A phenylalanine on a β-strand lies at the heart of the binding site on this target, a VOC family protein from Streptomycetaceae. Around it are nonpolar side chains, a second phenylalanine on a helix, and several acidic residues.

The target sequence is: MNITSTTVALVVGDPAASSRFFTEHLGFREVLRTDGFVQLERDDAATDITLVLSDFAVAPNPPLDGYVSFTVTGIAEEAARLVAAGVKVTAPLTLQPWGAWTFGVLDPNGIDVQLAEWSEPGGAARSSGVRTGEGGRP

The starting design, a 67-residue minibinder, is: SREELERVKEEFKELSGDPNLVDNLVDYIDMLIVGGRAEIVRSEEFISGFPEETRDYIRQLVEVLSQ

A model of the two together, with the target as the first chain:
Amino acid sequence: MNITSTTVALVVGDPAASSRFFTEHLGFREVLRTDGFVQLERDDAATDITLVLSDFAVAPNPPLDGYVSFTVTGIAEEAARLVAAGVKVTAPLTLQPWGAWTFGVLDPNGIDVQLAEWSEPGGAARSSGVRTGEGGRP
Amino acid sequence: SREELERVKEEFKELSGDPNLVDNLVDYIDMLIVGGRAEIVRSEEFISGFPEETRDYIRQLVEVLSQ
Repeated sequence: MNITSTTVALVVGDPAASSRFFTEHLGFREVLRTDGFVQLERDDAATDITLVLSDFAVAPNPPLDGYVSFTVTGIAEEAARLVAAGVKVTAPLTLQPWGAWTFGVLDPNGIDVQLAEWSEPGGAARSSGVRTGEGGRP
Repeated sequence: SREELERVKEEFKELSGDPNLVDNLVDYIDMLIVGGRAEIVRSEEFISGFPEETRDYIRQLVEVLSQ
């Protein structure tokens, strides 16, 4: 198998609202828009985002029980910018046990978006290796 | 036919310069037709919602995918 491209297709009640979120806050470009179909793209490693109006979907839209994650640089600055812009935060900026900083936001249609940034290679090991009740610290 | 679909896709990809967009549009239109919503993709409202330069290709995709 040779995968040549990727898109995340999201079925939503208001594609224009999600398009504004992704274009205004996450730097996507609208490359095509109709009332029922919006294609968003960036010129970097980000997946394309395809927004499909739920009224045109063939099957009932199942809730997205997941999130879209973008690995970024400068996550602390991006998180501060998003907070200042009034974006709804679903998860505060946190260093996870596996060595990634994560930050979660919610778009107007309920799409859960995560930003992630890997800490230095040793950070994941140190974070994961810190056990509850490690009394060696001051 | 599959040959017609691939020809329309190639021509549309050349026009748009965006192969991913065309593949996503094909999947979207096919989903609507296979799911029994072909009346939506044949409507003038649907077609006229696209940029003017793409509409002929959208019509061709609908025709080929409706076989």

All structures and binding effects here are computed rather than measured, and may be mistaken.

The binder's second helix lays L21, L25 and Y28 against that central phenylalanine, target F37, while binder N24 hydrogen-bonds to target T7, Q39 and T50. The target's helical phenylalanine, F56, meets binder L32 and I40. Each variant is made from and compared with the best design so far, called the reference.

The first variant carries N20→P in the second helix, replacing an asparagine that hydrogen-bonds to target S5 and D48. It scores far below the reference, and the model finds no reliable placement for it. Proline lacks both a polar side chain and a backbone NH, so it probably forfeits those bonds and may disturb the helix.

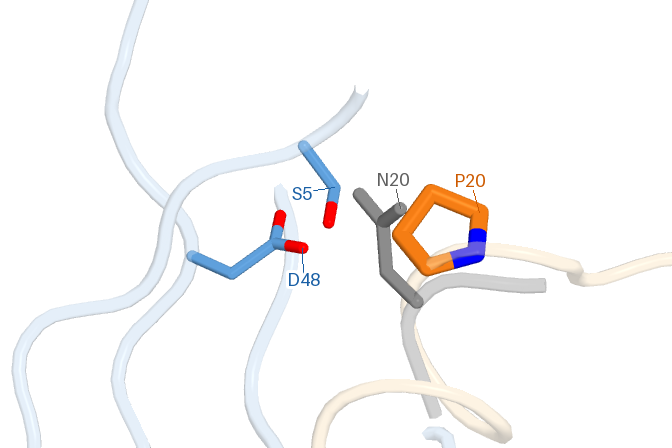
N20→P, with the old side chain in gray, the new one in orange, and target S5 and D48 in blue. In every panel, a dashed line is a polar contact in that particular model; the text goes by what most predictions agree on, which may be fewer bonds.

G49→Y puts a ring in the fourth helix, where glycine only grazes target R33 and T34. By the model, this variant is less likely to bind. Its bound arrangement is uncertain, but tyrosine may be too bulky to settle against this part of the target.

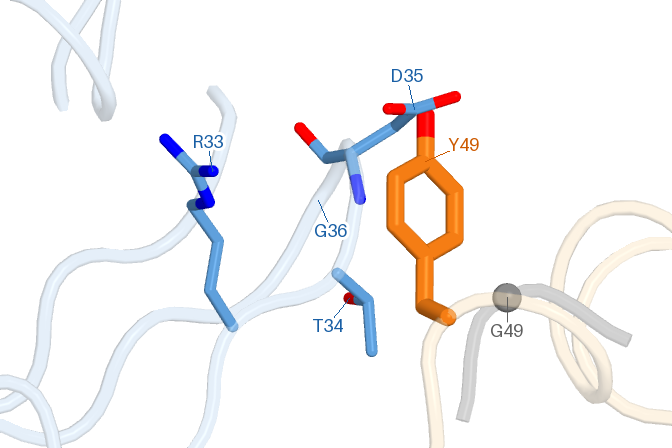
G49→Y, overlaid on the reference pose, beside target R33, T34, D35 and G36.

Three substitutions come together in L25→W, Y28→V and R37→W. In the reference, L25 rests on target F37, Y28 on target F37 and V52, and R37 hydrogen-bonds to the backbone of target D55. The combination scores far below the reference and has no dependable pose. Crowding, lost aromatic packing and a missing hydrogen bond are all plausible causes that this variant cannot separate.

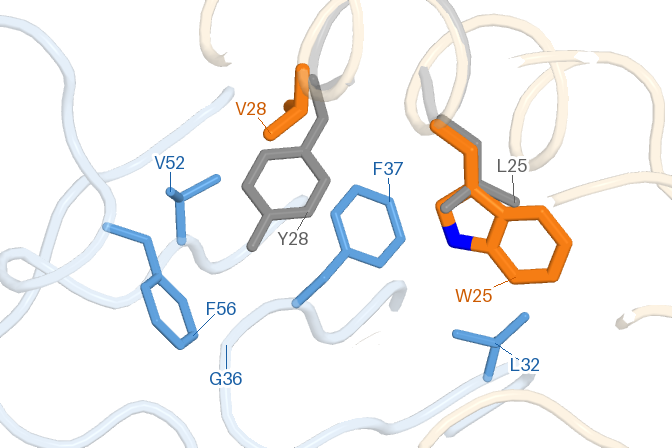
Y28→V and L25→W, overlaid on the reference pose, with target L32, F37, V52 and F56.

Taken alone, L25→W enlarges just the leucine lying against target F37. Binding is again far less likely, by the model, and no convincing complex emerges. Tryptophan is therefore enough to do the damage, probably because its double ring does not fit the leucine's space. This does not show that the other two substitutions are harmless.

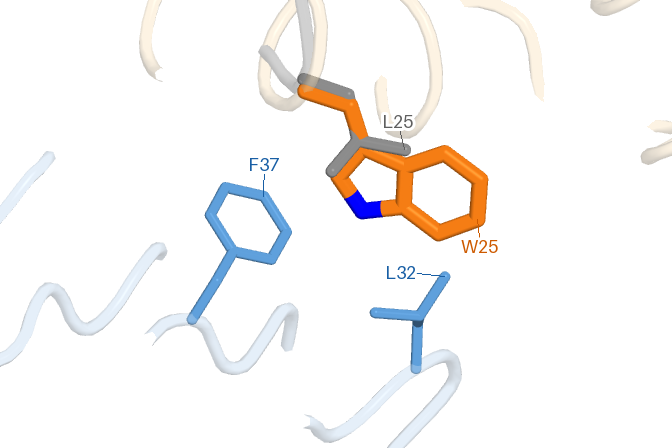
L25→W, overlaid on the reference pose, next to target L32 and F37.

D18→H changes a loop aspartate that sits near two like charges, target E41 and D48. The variant scores above the reference and takes its place. Histidine lies against target V31 and E41 and hydrogen-bonds to E41, while binder N20 gains packing against target D48. The likely benefit is that favorable contacts replace a repulsion.

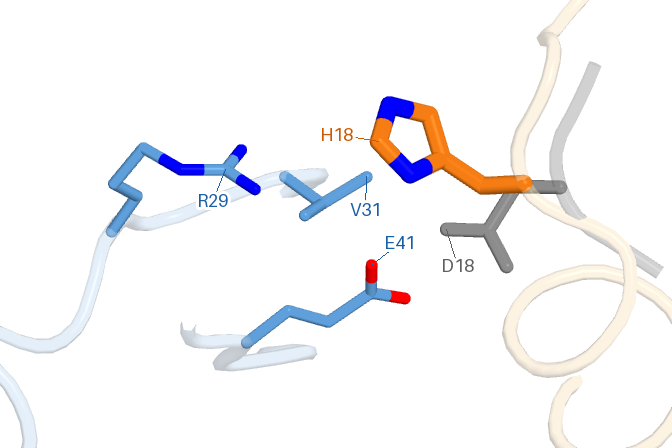
D18→H with target R29, V31 and E41.

With H18 carried forward, N20→S shortens the asparagine that now both touches and hydrogen-bonds to target D48. The result is about level with the reference, so asparagine stays. Serine bonds to target Q39 and D48, although binder I40 loses touch with target F56. Either small polar side chain seems adequate here.

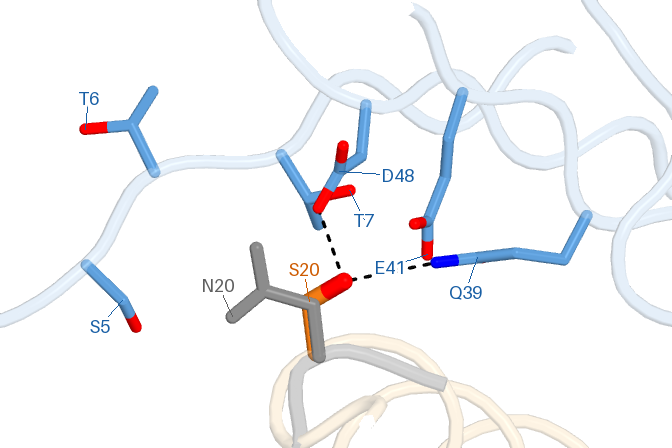
N20→S among target S5, T7, Q39 and D48.

N20→P is next made in the H18 background, removing the same asparagine from beside target D48. It scores far below the reference and cannot be placed with confidence. Since serine is tolerated, the trouble probably lies in proline's constrained backbone or its inability to donate a hydrogen bond.

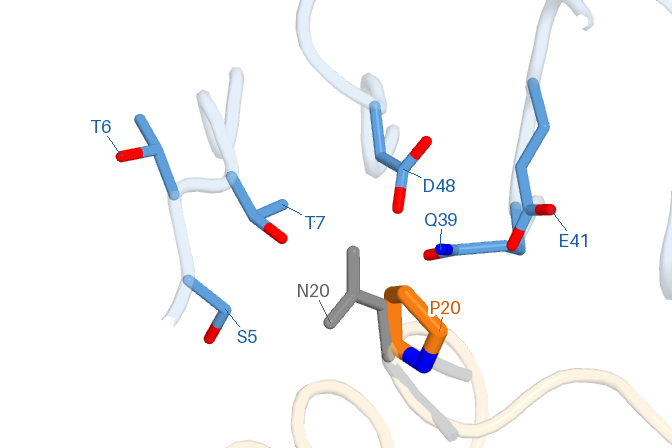
N20→P, overlaid on the reference pose, near target S5, Q39 and D48.

H18→N exchanges the histidine touching target V31 and E41 for a smaller amide. The model makes this variant far less likely to bind and gives it no settled pose. Merely avoiding a negative charge is evidently insufficient, and the side chain may need to reach its partners. The contacts leave the severity unexplained, as the starting design docks with an equally short aspartate.

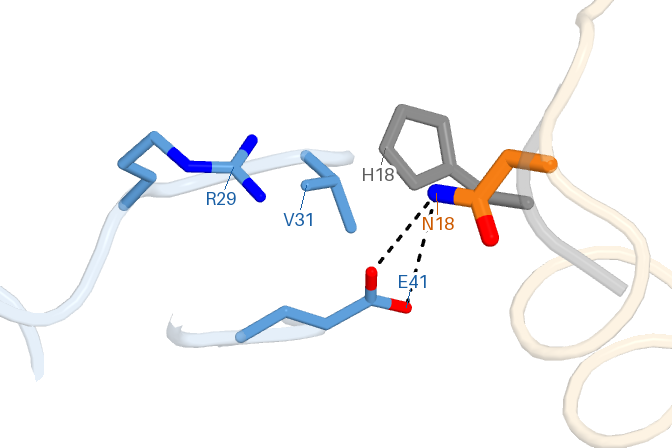
H18→N with target R29, V31 and E41.

In the third helix, I40→L swaps a residue at target F56 for its isomer. This variant is more likely to bind, by the model, and becomes the reference. Leucine still meets F56, and binder M31 and R37 now pack against that ring too. Moving the side-chain branch away from the backbone may let these neighbors gather more closely.

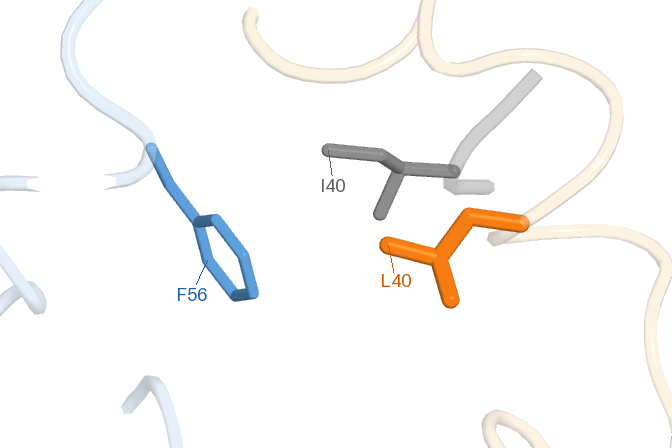
I40→L beside target F56.

H18→R puts a long, positive side chain where histidine contacts target V31 and E41. Predicted binding is essentially unchanged, and the reference keeps histidine. Arginine preserves the V31 contact and forms a salt bridge with E41, but it also approaches target R29, whose like charge may cancel the gain.

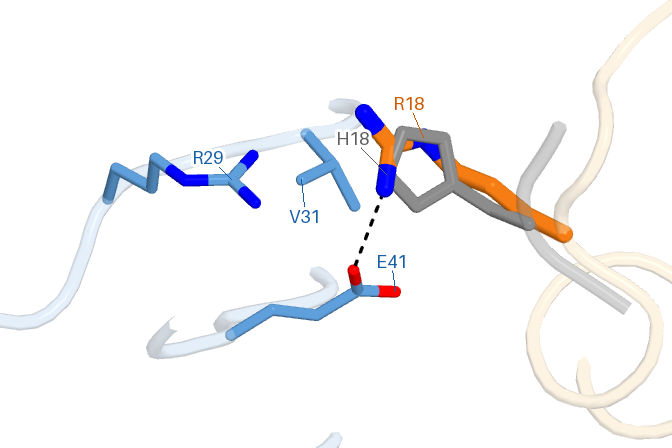
H18→R with target R29, V31 and E41.

F50→L removes a ring from the binder loop that leans on target L32 and T34. The variant scores about the same as the reference and is not kept. Leucine retains both contacts, suggesting that aromaticity is dispensable. Elsewhere, gains around target T34 and D35 appear to balance losses at target D55 and F56.

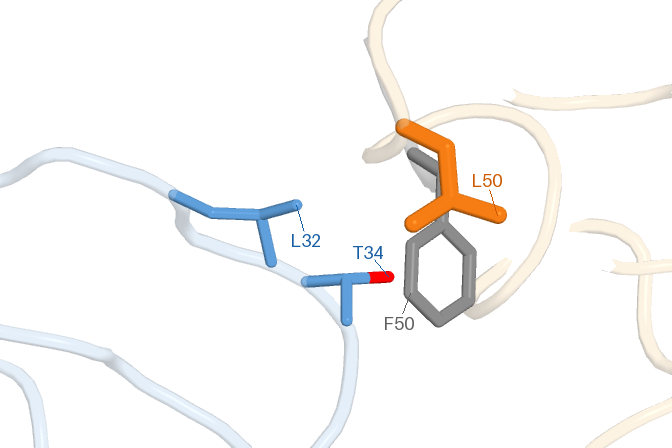
F50→L against target L32 and T34.

One position along, P51→I replaces a loop proline that rests on target L32. By the model, binding becomes far less likely. Isoleucine makes no lasting contact with the target, although binder M31 picks up target V52. Proline's rigid ring may matter chiefly for holding the loop in shape.

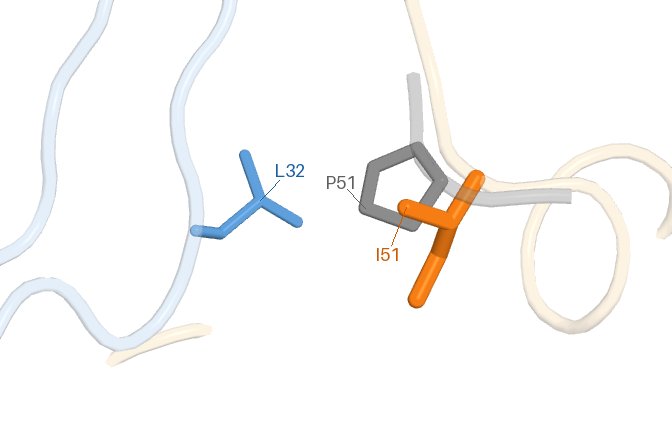
P51→I near target L32.

The next variant combines L25→Y, L32→K and L40→F. Of these binder leucines, the first touches target F37 and the other two touch target F56. It scores far below the reference, with no trustworthy pose. Tyrosine may crowd position 25 as tryptophan seems to, but the new charge or ring near F56 could also be responsible.

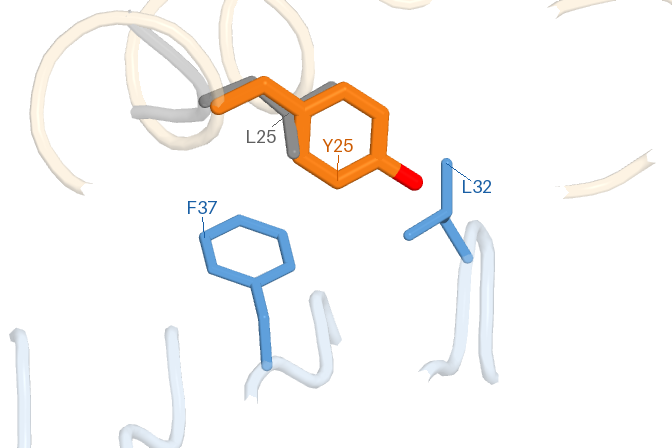
L25→Y, overlaid on the reference pose, with target L32 and F37.

H18→R, L40→K and G49→Q alter three separate regions. H18 contacts target V31 and E41, L40 lies on target F56, and G49 only brushes target R33 and T34. Together they score above the reference, and all three are carried forward. R18 again pairs with target E41. K40 keeps the F56 contact and adds a salt bridge to target D35, as suits a hydrocarbon chain with a charged tip. Q49 lies against target T34 and D35 and hydrogen-bonds to the D35 backbone, while binder M31 gains target V52. Because H18→R alone makes little difference, the gain probably involves K40 or Q49, though neither is tested separately.

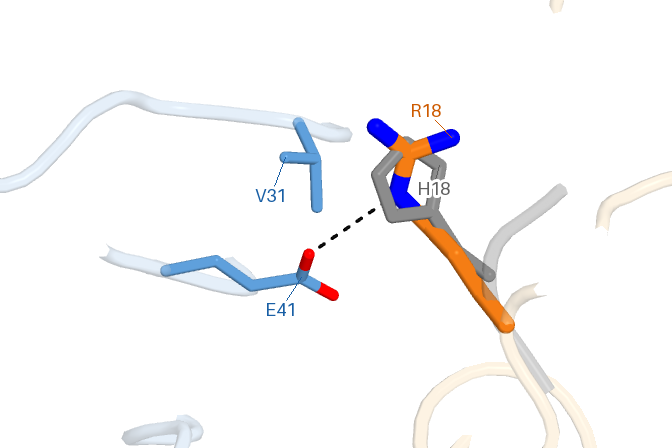
H18→R with target V31 and E41.

R18→Q, R37→H and Q49→E then change the arginine paired with target E41, the arginine touching target D55 and F56, and the glutamine at target T34 and D35. This variant is less likely to bind, by the model. Q18 and H37 scarcely reach their partners. E49 keeps the glutamine's contacts but brings a negative charge next to target D35, and binder K40 loses its salt bridge. A poorer charge match with this acidic surface is a reasonable inference, with no single substitution isolated.

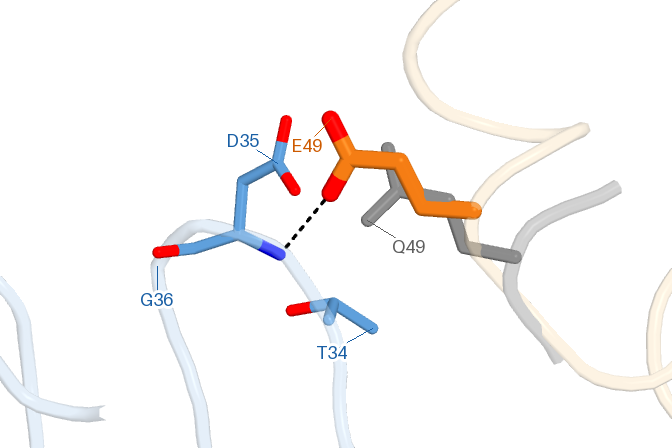
Q49→E beside target T34, D35 and G36.

Y28→I replaces a second-helix tyrosine that now spans target G36, F37, V52 and F56. The variant scores far below the reference. Isoleucine retains all but G36, while binder M31 loses target V52 and binder R37 loses its packing on target F56. The broad ring probably both covers this patch and helps position its neighbors.

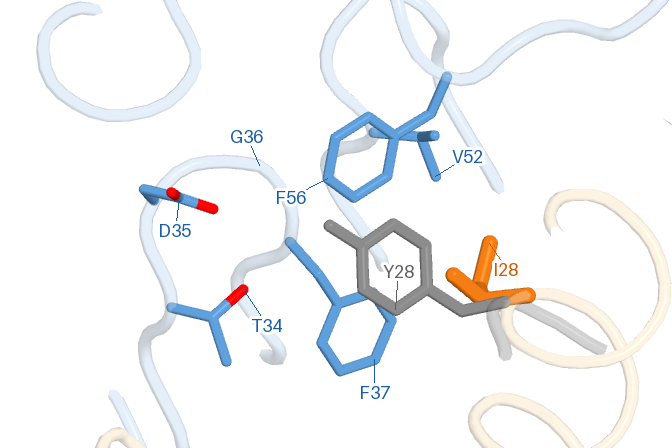
Y28→I with target G36, F37, V52 and F56.

Another variant joins L21→H, L32→I and P51→V. Binder L21 nestles among target L32, F37 and Q39, binder L32 meets target F56, and P51 now only skims target L32. The model rates it far less likely to bind and yields no clear complex. Burying a polar histidine may be costly, although the other two substitutions could contribute as much.

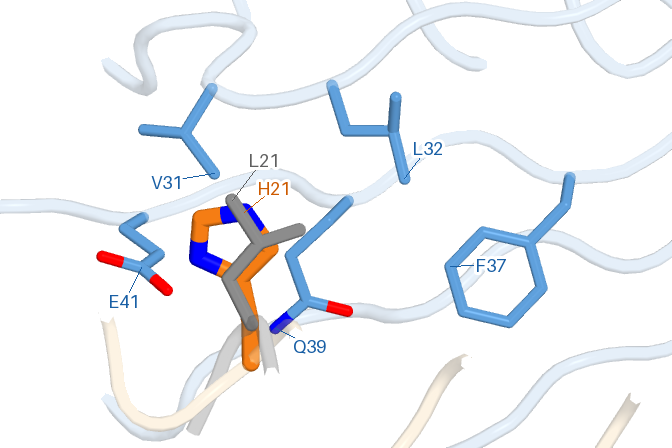
L21→H among target V31, L32, F37, Q39 and E41.

The best design overall is the H18→R, L40→K, G49→Q variant, which differs from the start by D18→R, I40→K and G49→Q. It scores far above the starting design, and its interface is predicted with confidence.

Its sequence is: SREELERVKEEFKELSGRPNLVDNLVDYIDMLIVGGRAEKVRSEEFISQFPEETRDYIRQLVEVLSQ

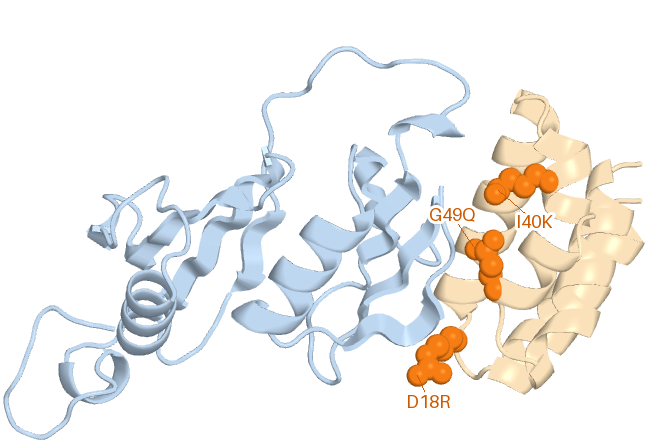
The whole final complex, with the target in pale blue, the binder in pale orange, and the side chains that differ from the start as orange spheres.

For this target, the predictions favor a closely fitted nonpolar helix face. Binder leucines 21 and 25 cover target L32 and F37, a broad aromatic ring at 28 spans target F37 to F56, and binder M31 and L32 continue the packing around F56. Beside them, binder N24, which is never varied, supplies hydrogen bonds, and position 20 suits a small polar residue such as asparagine or serine.

Around that core, the predictions favor partners for the target's acidic residues. Binder position 18 takes histidine or arginine to reach target E41, and binder R37 bonds to the backbone of target D55. Position 40 suits leucine against target F56, or lysine when accompanied by R18 and Q49, with K40 and Q49 both engaging target D35. The following binder loop accepts phenylalanine or leucine at 50 and prefers proline at 51. The changes to avoid, by the model, are proline at 20, large rings at 25 or 49, a smaller branched residue at 28, asparagine at 18, and negative charges facing target E41 or, probably, D35.